The binder covered a mostly helical surface of a DUF4287 domain-containing protein from Alphaproteobacteria. This surface offered a histidine-glycine-histidine stretch, a nearby tyrosine, flanking lysines and a few loop residues.

Target sequence: MFAPPCDRIGNYAENRFDHGMTDAPIKGPASYFPSIEKKYGRPIADWQGIVRAHYPAKHMELVAILKSEHGLGHGHANAIVAHALAEDKV

Starting minibinder, 63 residues: SPKLEKIADRIKDELDELGLDPDEYEREFWNRVAELGLIDEYEDEIEELFDYLVRERRRRRSQ

Here is the predicted structure of the unmutated complex.
């Protein structure tokens, strides 16, 4: 009675959901910042400044601004916004 | 990708249990995707899946 292994790279996310928050590593939003800077050609501080300039707009509106006005992908925009709001305790 | 669809469905099922409003749902969905390391490579495909899941969620909630 042996289940197939679920420790392959492709099964990482499935293992987190099946086994909860055991030993599987997670990535925080700041871990994406180097790839965001590379993809969009601007420092993260610029993006954070744009987000802060639109306070008190809420999370979804801030994400929409980054997407519609600056062309960011949704996941990258969400990571920038999540980090800024957490850092500013908003 | 069948694996990404399974992951997205599992996130949806977890979040549906929390009774989140649409803003909270979107925020938490994408936070979970990010925690799994999926953004840089898969965000375009996941955005399509998320749009589908949101439309299906609205259909169920408006019934």
């Amino acid at each position: 009675m042996f289940a197939p292994p679920c420790d392959r790279i492709g099964n990482y996310a499935e293992n987190r959901f099946d086994h909860g928050m055991t030993d599987a590593p997670i990535k925080g939003p700041a871990s994406y910042f180097p790839s965001i800077e590379k993809k969009y050609g601007r420092p993260i501080a610029d993006w954070q400044g744009i987000v802060r300039a639109h306070y008190p707009a809420k999370h979804m509106e801030l994400v929409a601004i980054l997407k519609s006005e600056h062309g960011l992908g949704h996941g990258h925009a969400n990571a920038i916004v999540a980090h800024a709001l957490a850092e500013d305790k908003v | 990708s069948p694996k990404l669809e399974k992951i997205a469905d599992r996130i949806k099922d977890e979040l549906d249990e929390l009774g989140l409003d649409p803003d909270e749902y979107e925020r938490e969905f994408w936070n979970r995707v990010a925690e799994l390391g999926l953004i840089d490579e898969y965000e375009d495909e996941i955005e399509e899946l998320f749009d589908y899941l949101v439309r299906e969620r609205r259909r169920r909630r408006s019934q």

All structures and binding effects described here were computed, and none was measured.

The binder's first helix lay against the target around A13 and F17. Its second helix ran from target M60, past H74 and N78, to Y32. The following loop met target Y32 and H76, and the third helix presented glutamates to target K39 and K67. Every change below was made in the binder, on the best design so far.

## Mutant 1: A34→M

Binder A34, in the second helix, rested against target Y32 and hydrogen-bonded to it through the backbone. With methionine, predicted binding was about the same, and the change was not kept. M34 retained both interactions and reached target P29 and A79, while binder L36 lost touch with target F17. The gain and loss may have cancelled.

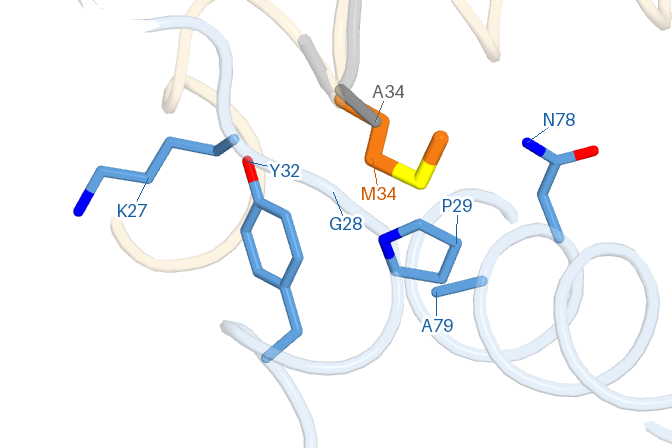
A34→M near target P29, Y32 and A79, with the old side chain gray, the new one orange and target residues blue. Here and below, any dashes link polar atoms that lie close in one sampled model; the text goes by what most predictions agree on, which may be fewer bonds.

## Mutant 2: I11→Y/D40→V

Binder I11, in the first helix, only grazed target F17, whereas loop residue D40 lay against target Y32 and hydrogen-bonded to S35 and H76. The mutant was predicted to bind far worse and could not be placed reliably. Valine cannot make aspartate's side-chain hydrogen bonds, a plausible cause, although the bulky tyrosine may also have contributed.

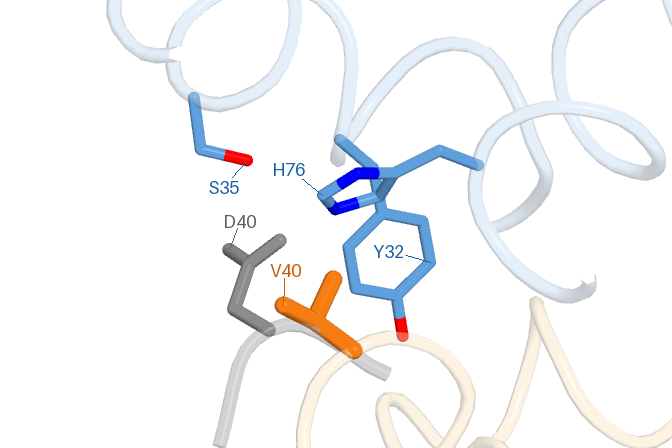
D40→V beside target Y32, S35 and H76.

## Mutant 3: I39→L/E43→R

Binder I39, in the loop, nestled against target Y32, G75 and H76. Binder E43, in the third helix, formed a salt bridge with target K39, touched G73 and hydrogen-bonded to the backbone of G75 and H76. Together the changes were computed to be strongly unfavorable, and no dependable complex emerged. Arginine probably repelled target K39, but its effect could not be separated from that of leucine's different branching.

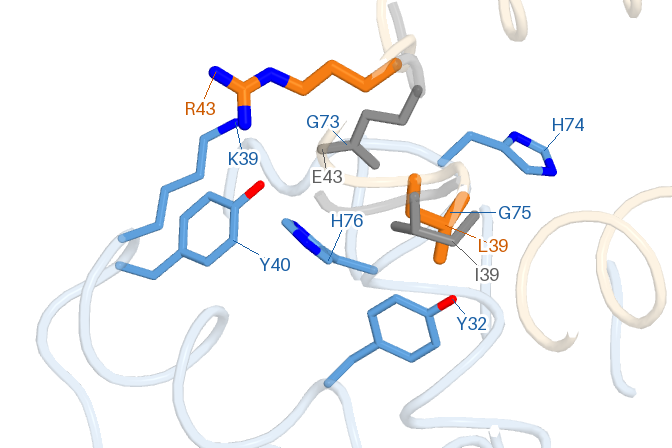
I39→L/E43→R laid onto the earlier pose, with target Y32, K39 and G73 to H76.

## Mutant 4: G37→L

Binder G37, in the loop after the second helix, made a backbone hydrogen bond to target Y32. By the model, the leucine mutant was much less likely to bind. Its position on the target was uncertain. Glycine adopts backbone angles that strain other residues, so leucine may have distorted the turn or simply lacked room.

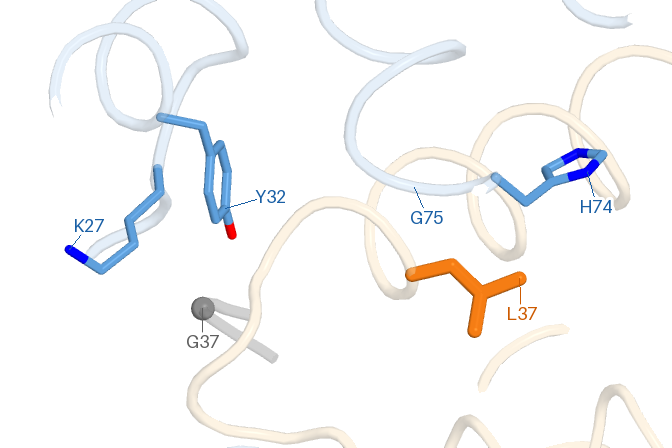
G37→L overlaid on the earlier pose, near target K27, Y32, H74 and G75.

## Mutant 5: I39→W

Here binder I39 alone was replaced, at its seat against target Y32, G75 and H76. Tryptophan was predicted to diminish binding greatly, leaving no convincing bound arrangement. Its rigid double ring was probably too large for the space that isoleucine filled.

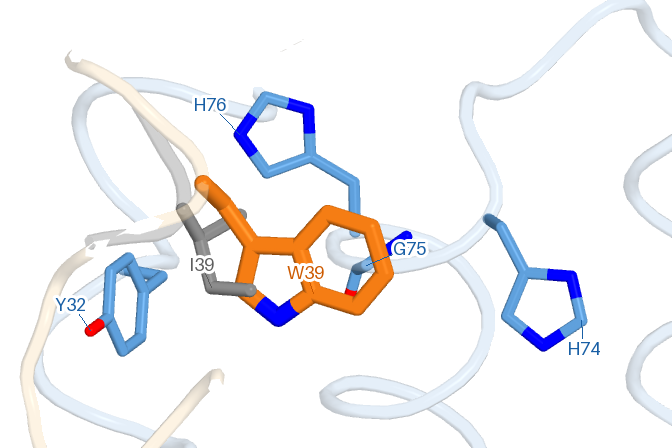
I39→W superimposed on the earlier pose, among target Y32, G75 and H76.

## Mutant 6: W30→H/E43→Q

Binder W30, in the second helix, covered target H74, G75 and N78 and hydrogen-bonded to H74. Binder E43 linked target K39 with the backbone of G75 and H76. Predicted binding became far worse, with no trustworthy placement. Histidine offers less surface than tryptophan, and glutamine keeps glutamate's length without its charge. Either loss could have been responsible.

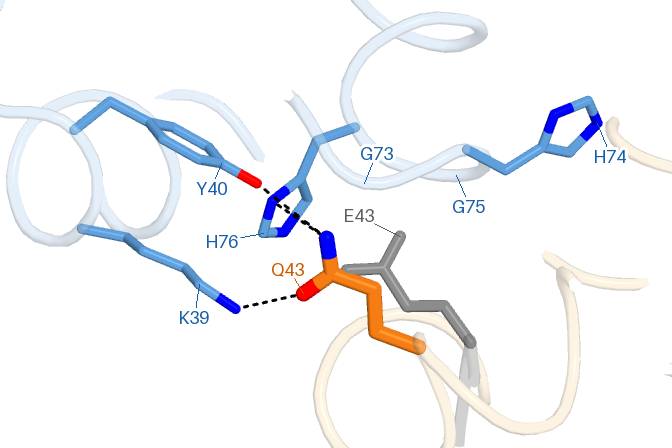
E43→Q with target K39, Y40 and G73 to H76.

## Mutant 7: E43→K

This change reversed the charge of binder E43, the partner of target K39 and the G75 and H76 backbone. It was computed to be highly unfavorable. K43 made no lasting target contact, the binder shifted, and binder R10 and L36 came away from target F17. Lysine can neither pair with another lysine nor accept hydrogen bonds from backbone amides, which suggested that this site needed an acid.

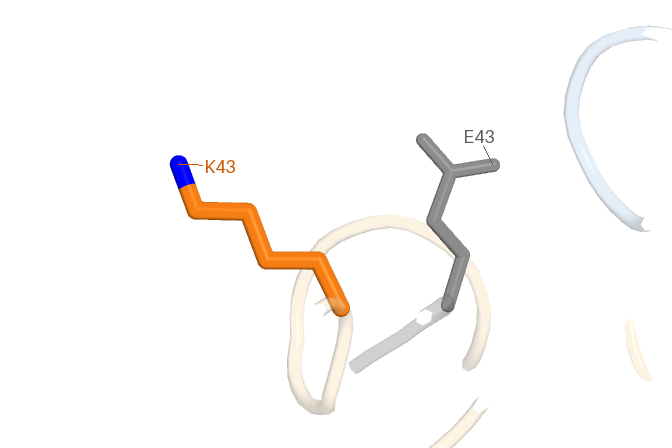
E43→K with the old binder laid onto the new pose and no target residue close enough to draw.

## Mutant 8: A34→Y

Tyrosine replaced the small binder A34 next to target Y32. The mutant was predicted to bind much worse. Y34 touched target G28, P29, Y32, N78 and A79 and added hydrogen bonds, yet the binder moved, binder N31 lost its hydrogen bond to target N78, and packing against target F17 was lost. Unlike flexible methionine, the ring apparently fitted only by displacing other parts of the interface.

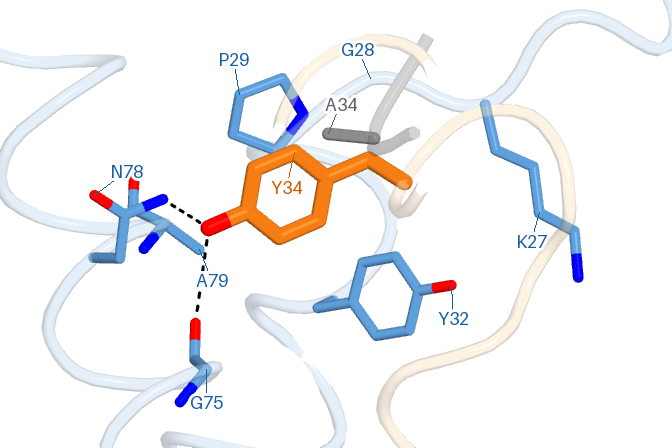
A34→Y among target P29, Y32, G75, N78 and A79.

## Mutant 9: E35→I/E43→Y

Binder E35, in the second helix, leaned on target I26 and shared a backbone hydrogen bond with K27. Binder E43 held target K39 and the G75 and H76 backbone. The pair of changes made binding far less likely, by the model, and no reliable pose was found. Given mutant 7, removing the acid at position 43 was the likelier cause, although isoleucine was never tested alone.

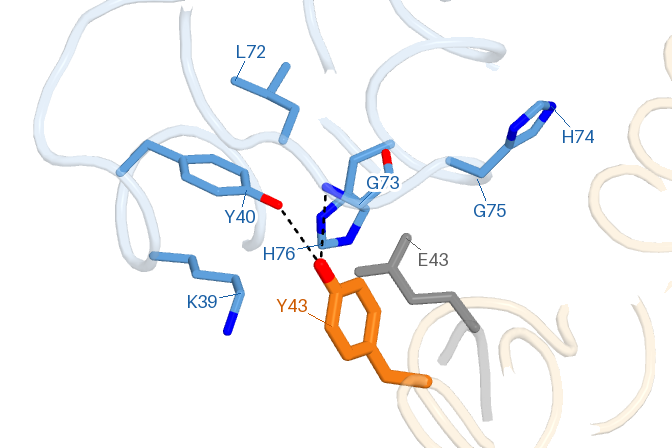
E43→Y near target K39, Y40 and L72 to H76.

## Mutant 10: D23→A/E47→K

Binder D23, in the second helix, touched target M60. Binder E47, in the third, formed a salt bridge with target K67 and lay against H74. These changes were predicted to diminish binding. A23 still met target M60, but K47 found no stable partner, and binder E43 lost its salt bridge to target K39. The contacts pointed toward the charge reversal, without excluding a cost from alanine.

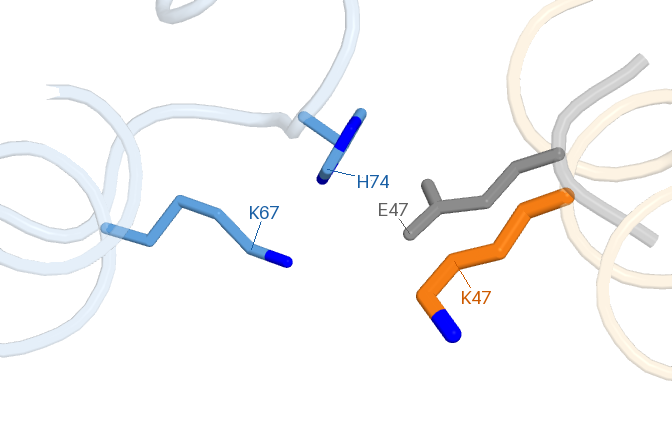
E47→K beside target K67 and H74.

## Mutant 11: E43→D

Aspartate kept the charge of binder E43 but shortened the side chain that spanned target K39, G73, G75 and H76. The mutant was predicted to bind worse. D43 preserved the salt bridge but lost the hydrogen bonds to the target backbone, and the shifted pose brought binder R32 near the like-charged target R16. Reach therefore seemed to matter as well as charge. The starting design remained the best design so far.

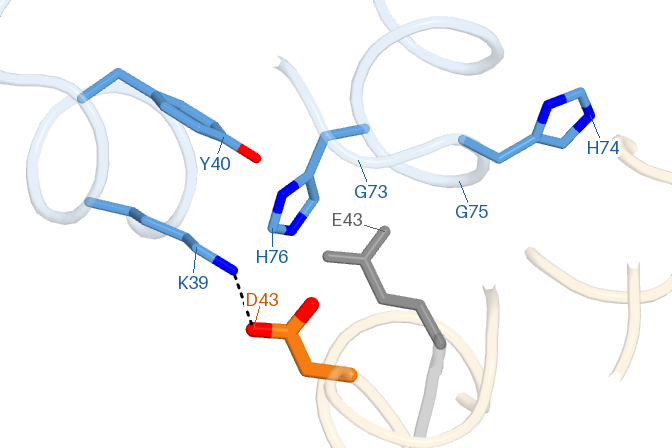
E43→D with target K39 and G73 to H76.

## Mutant 12: E26→S/E35→R

In the second helix, binder E26 touched target M60 and hydrogen-bonded to H74, while binder E35 met target I26 and the K27 backbone. The combination was predicted to boost binding, and both changes were carried forward. S26 kept only the contact with target M60, and R35 did what glutamate had done. Binder E43 gained packing against target G75, while binder W30 lost its hydrogen bond to target H74. These small differences did not clearly explain the gain, and neither change could be credited alone.

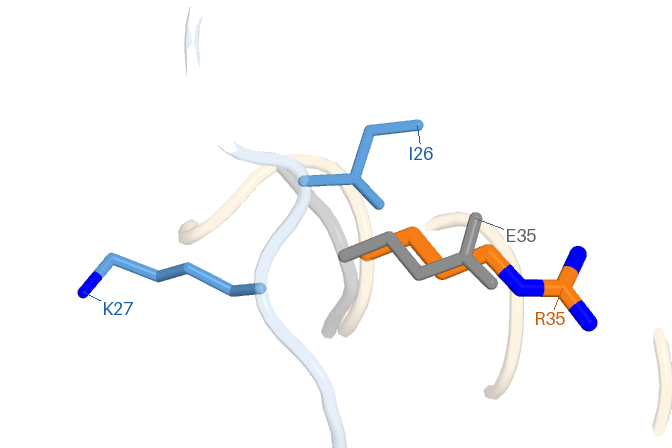
E35→R next to target I26 and K27.

## Mutant 13: E14→R

In the new best design so far, binder E14 on the first helix rested against target F17. Arginine there was computed to be very unfavorable. R14 had no persistent contact, and the binder shifted, separating its D23 from target M60, W30 from target G75 and G37 from target Y32. Reversing the charge may have disturbed the binder's helix arrangement or its approach to the target.

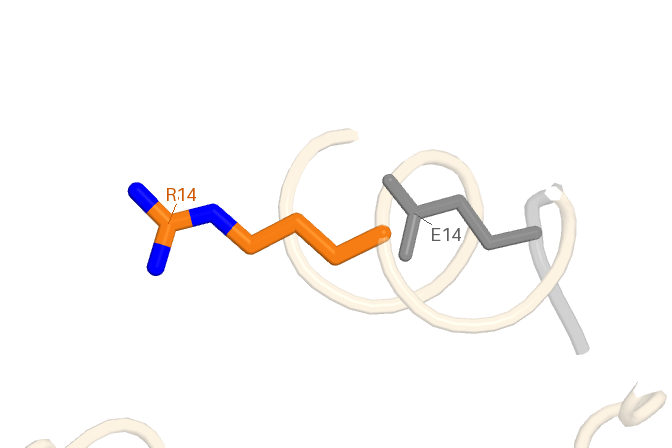
E14→R with the old binder overlaid on the new pose and no target residue within drawing range.

## Mutant 14: R10→V/W30→T

Binder R10, in the first helix, touched target F17 and formed a salt bridge with D18. Binder W30 spread across target H74, G75 and N78. By the model, this mutant was far less likely to bind. V10 had no steady partner, and T30 reached target H74 and N78 but not G75. The pose moved, and binder I39 left target H76. Both the lost ring and the lost salt bridge were plausible causes.

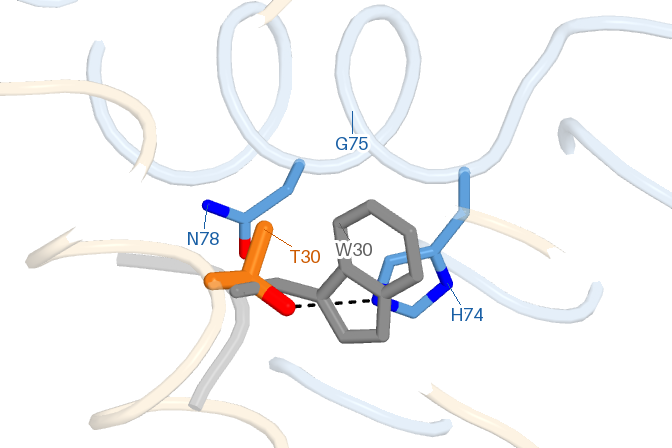
W30→T against target H74, G75 and N78.

## Mutant 15: L53→F

Binder L53, in the third helix, had no regular contact with the target. The phenylalanine mutant was predicted to bind better and became the best design so far. F53 also stayed off the target, but hydrogen bonds appeared from binder D23 to the target M60 backbone, from binder S26 to target H74, and from binder E47 to that histidine's backbone. Binder S26 left target M60. The larger ring may have adjusted packing within the binder and so positioned these residues better.

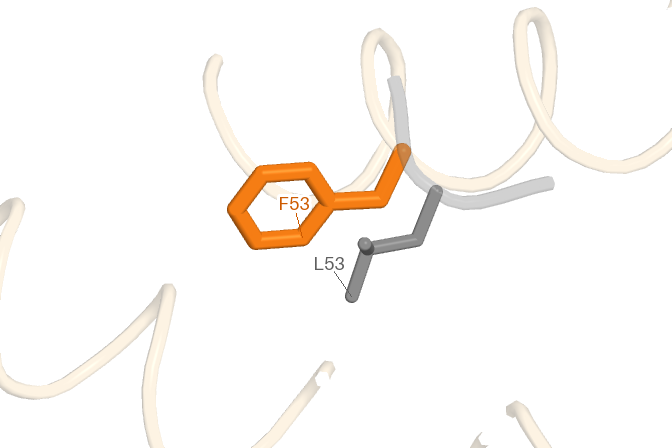
L53→F, with no target residue near enough to be drawn.

## Mutant 16: K12→R

Binder K12, in the first helix, made no sustained target contact. Arginine left predicted binding essentially unchanged and was not adopted. R12 likewise had no target partner, while binder L38 gained contact with target I9 and binder L36 lost target F17. Keeping the charge at a position outside the interface probably disturbed little.

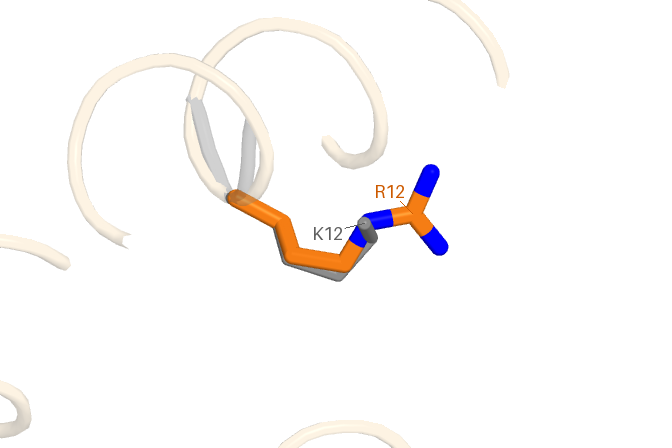
K12→R with the old binder placed on the new pose and no target residue close enough to show.

## Mutant 17: E14→R

This change was now made in the design carrying F53, where binder E14 had no consistent target contact. It was predicted to diminish binding sharply. R14 again found no partner and the pose shifted, costing the hydrogen bonds of binder D23 and S26 and the contact of binder W30 with target G75. Lost packing between position 14 and target F17 could not explain both results, so an indirect effect of charge seemed more likely.

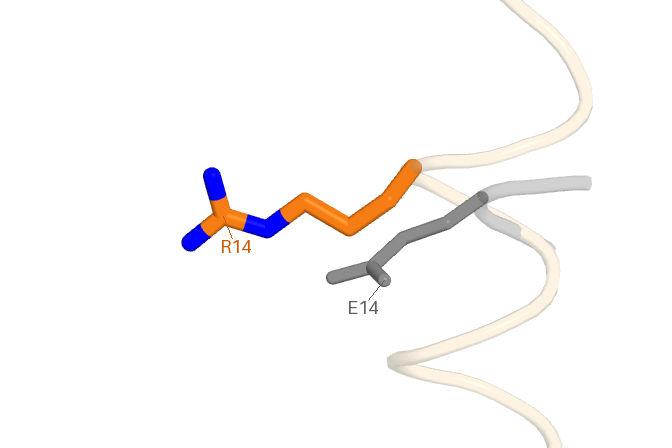
E14→R with the old binder superimposed on the new pose and no target residue near enough to appear.

## Mutant 18: A34→M

Binder A34 still sat against target Y32 when methionine was tried alongside S26, R35 and F53. The change was computed to be roughly neutral and was not retained. M34 again reached target P29 and A79. Binder S26 regained contact with target M60, while binder D23 lost its hydrogen bond there. The site appeared to tolerate a flexible side chain without rewarding it.

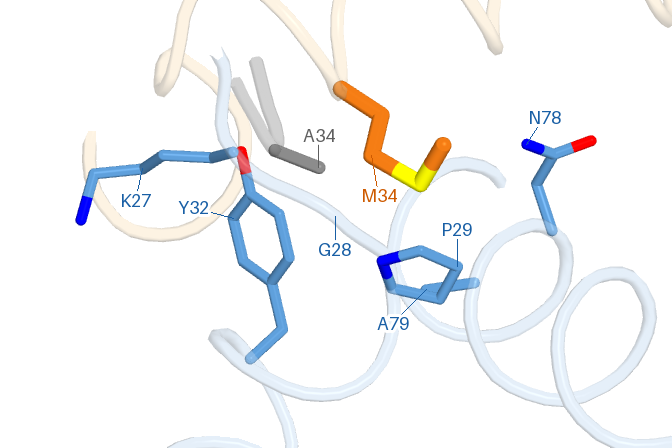
A34→M near target P29, Y32, N78 and A79.

## The design and its target

The best design overall was mutant 15, which carried E26→S/E35→R/L53→F and was predicted to bind far better than the start, with a confidently modelled interface.

Final sequence: SPKLEKIADRIKDELDELGLDPDEYSREFWNRVARLGLIDEYEDEIEELFDYFVRERRRRRSQ

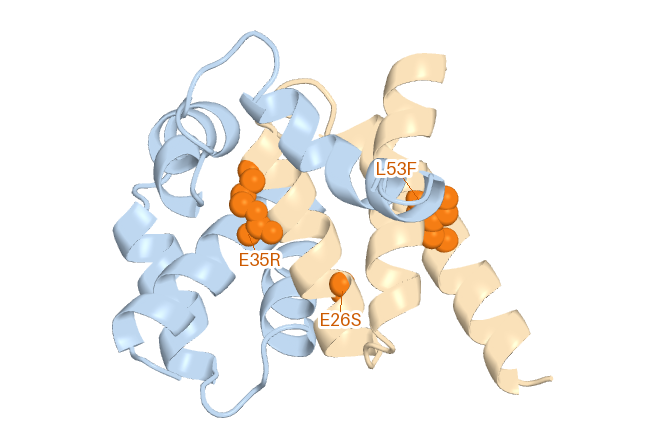
The whole final complex, with the target pale blue, the binder pale orange and the side chains of E26→S/E35→R/L53→F as orange spheres.

The predictions favored a binder built around target Y32 and G73 to H76. The clearest preference was for glutamate at binder position 43, long enough to reach both target K39 and the backbone near G75. The binder loop did best with glycine at 37 and isoleucine at 39, and position 34 accepted alanine or flexible methionine. Tryptophan at 30, a hydrogen-bonding aspartate at 40 and glutamate at 47 facing target K67 also appeared to carry the interface, although each was changed only in combination.

Around this core, the predictions favored serine at binder position 26 together with arginine at 35, and phenylalanine at 53, away from the target. They disfavored large rings at 34 and 39, leucine at 37, a shortened acid at 43, and positive charge at 14, 43 and probably 47.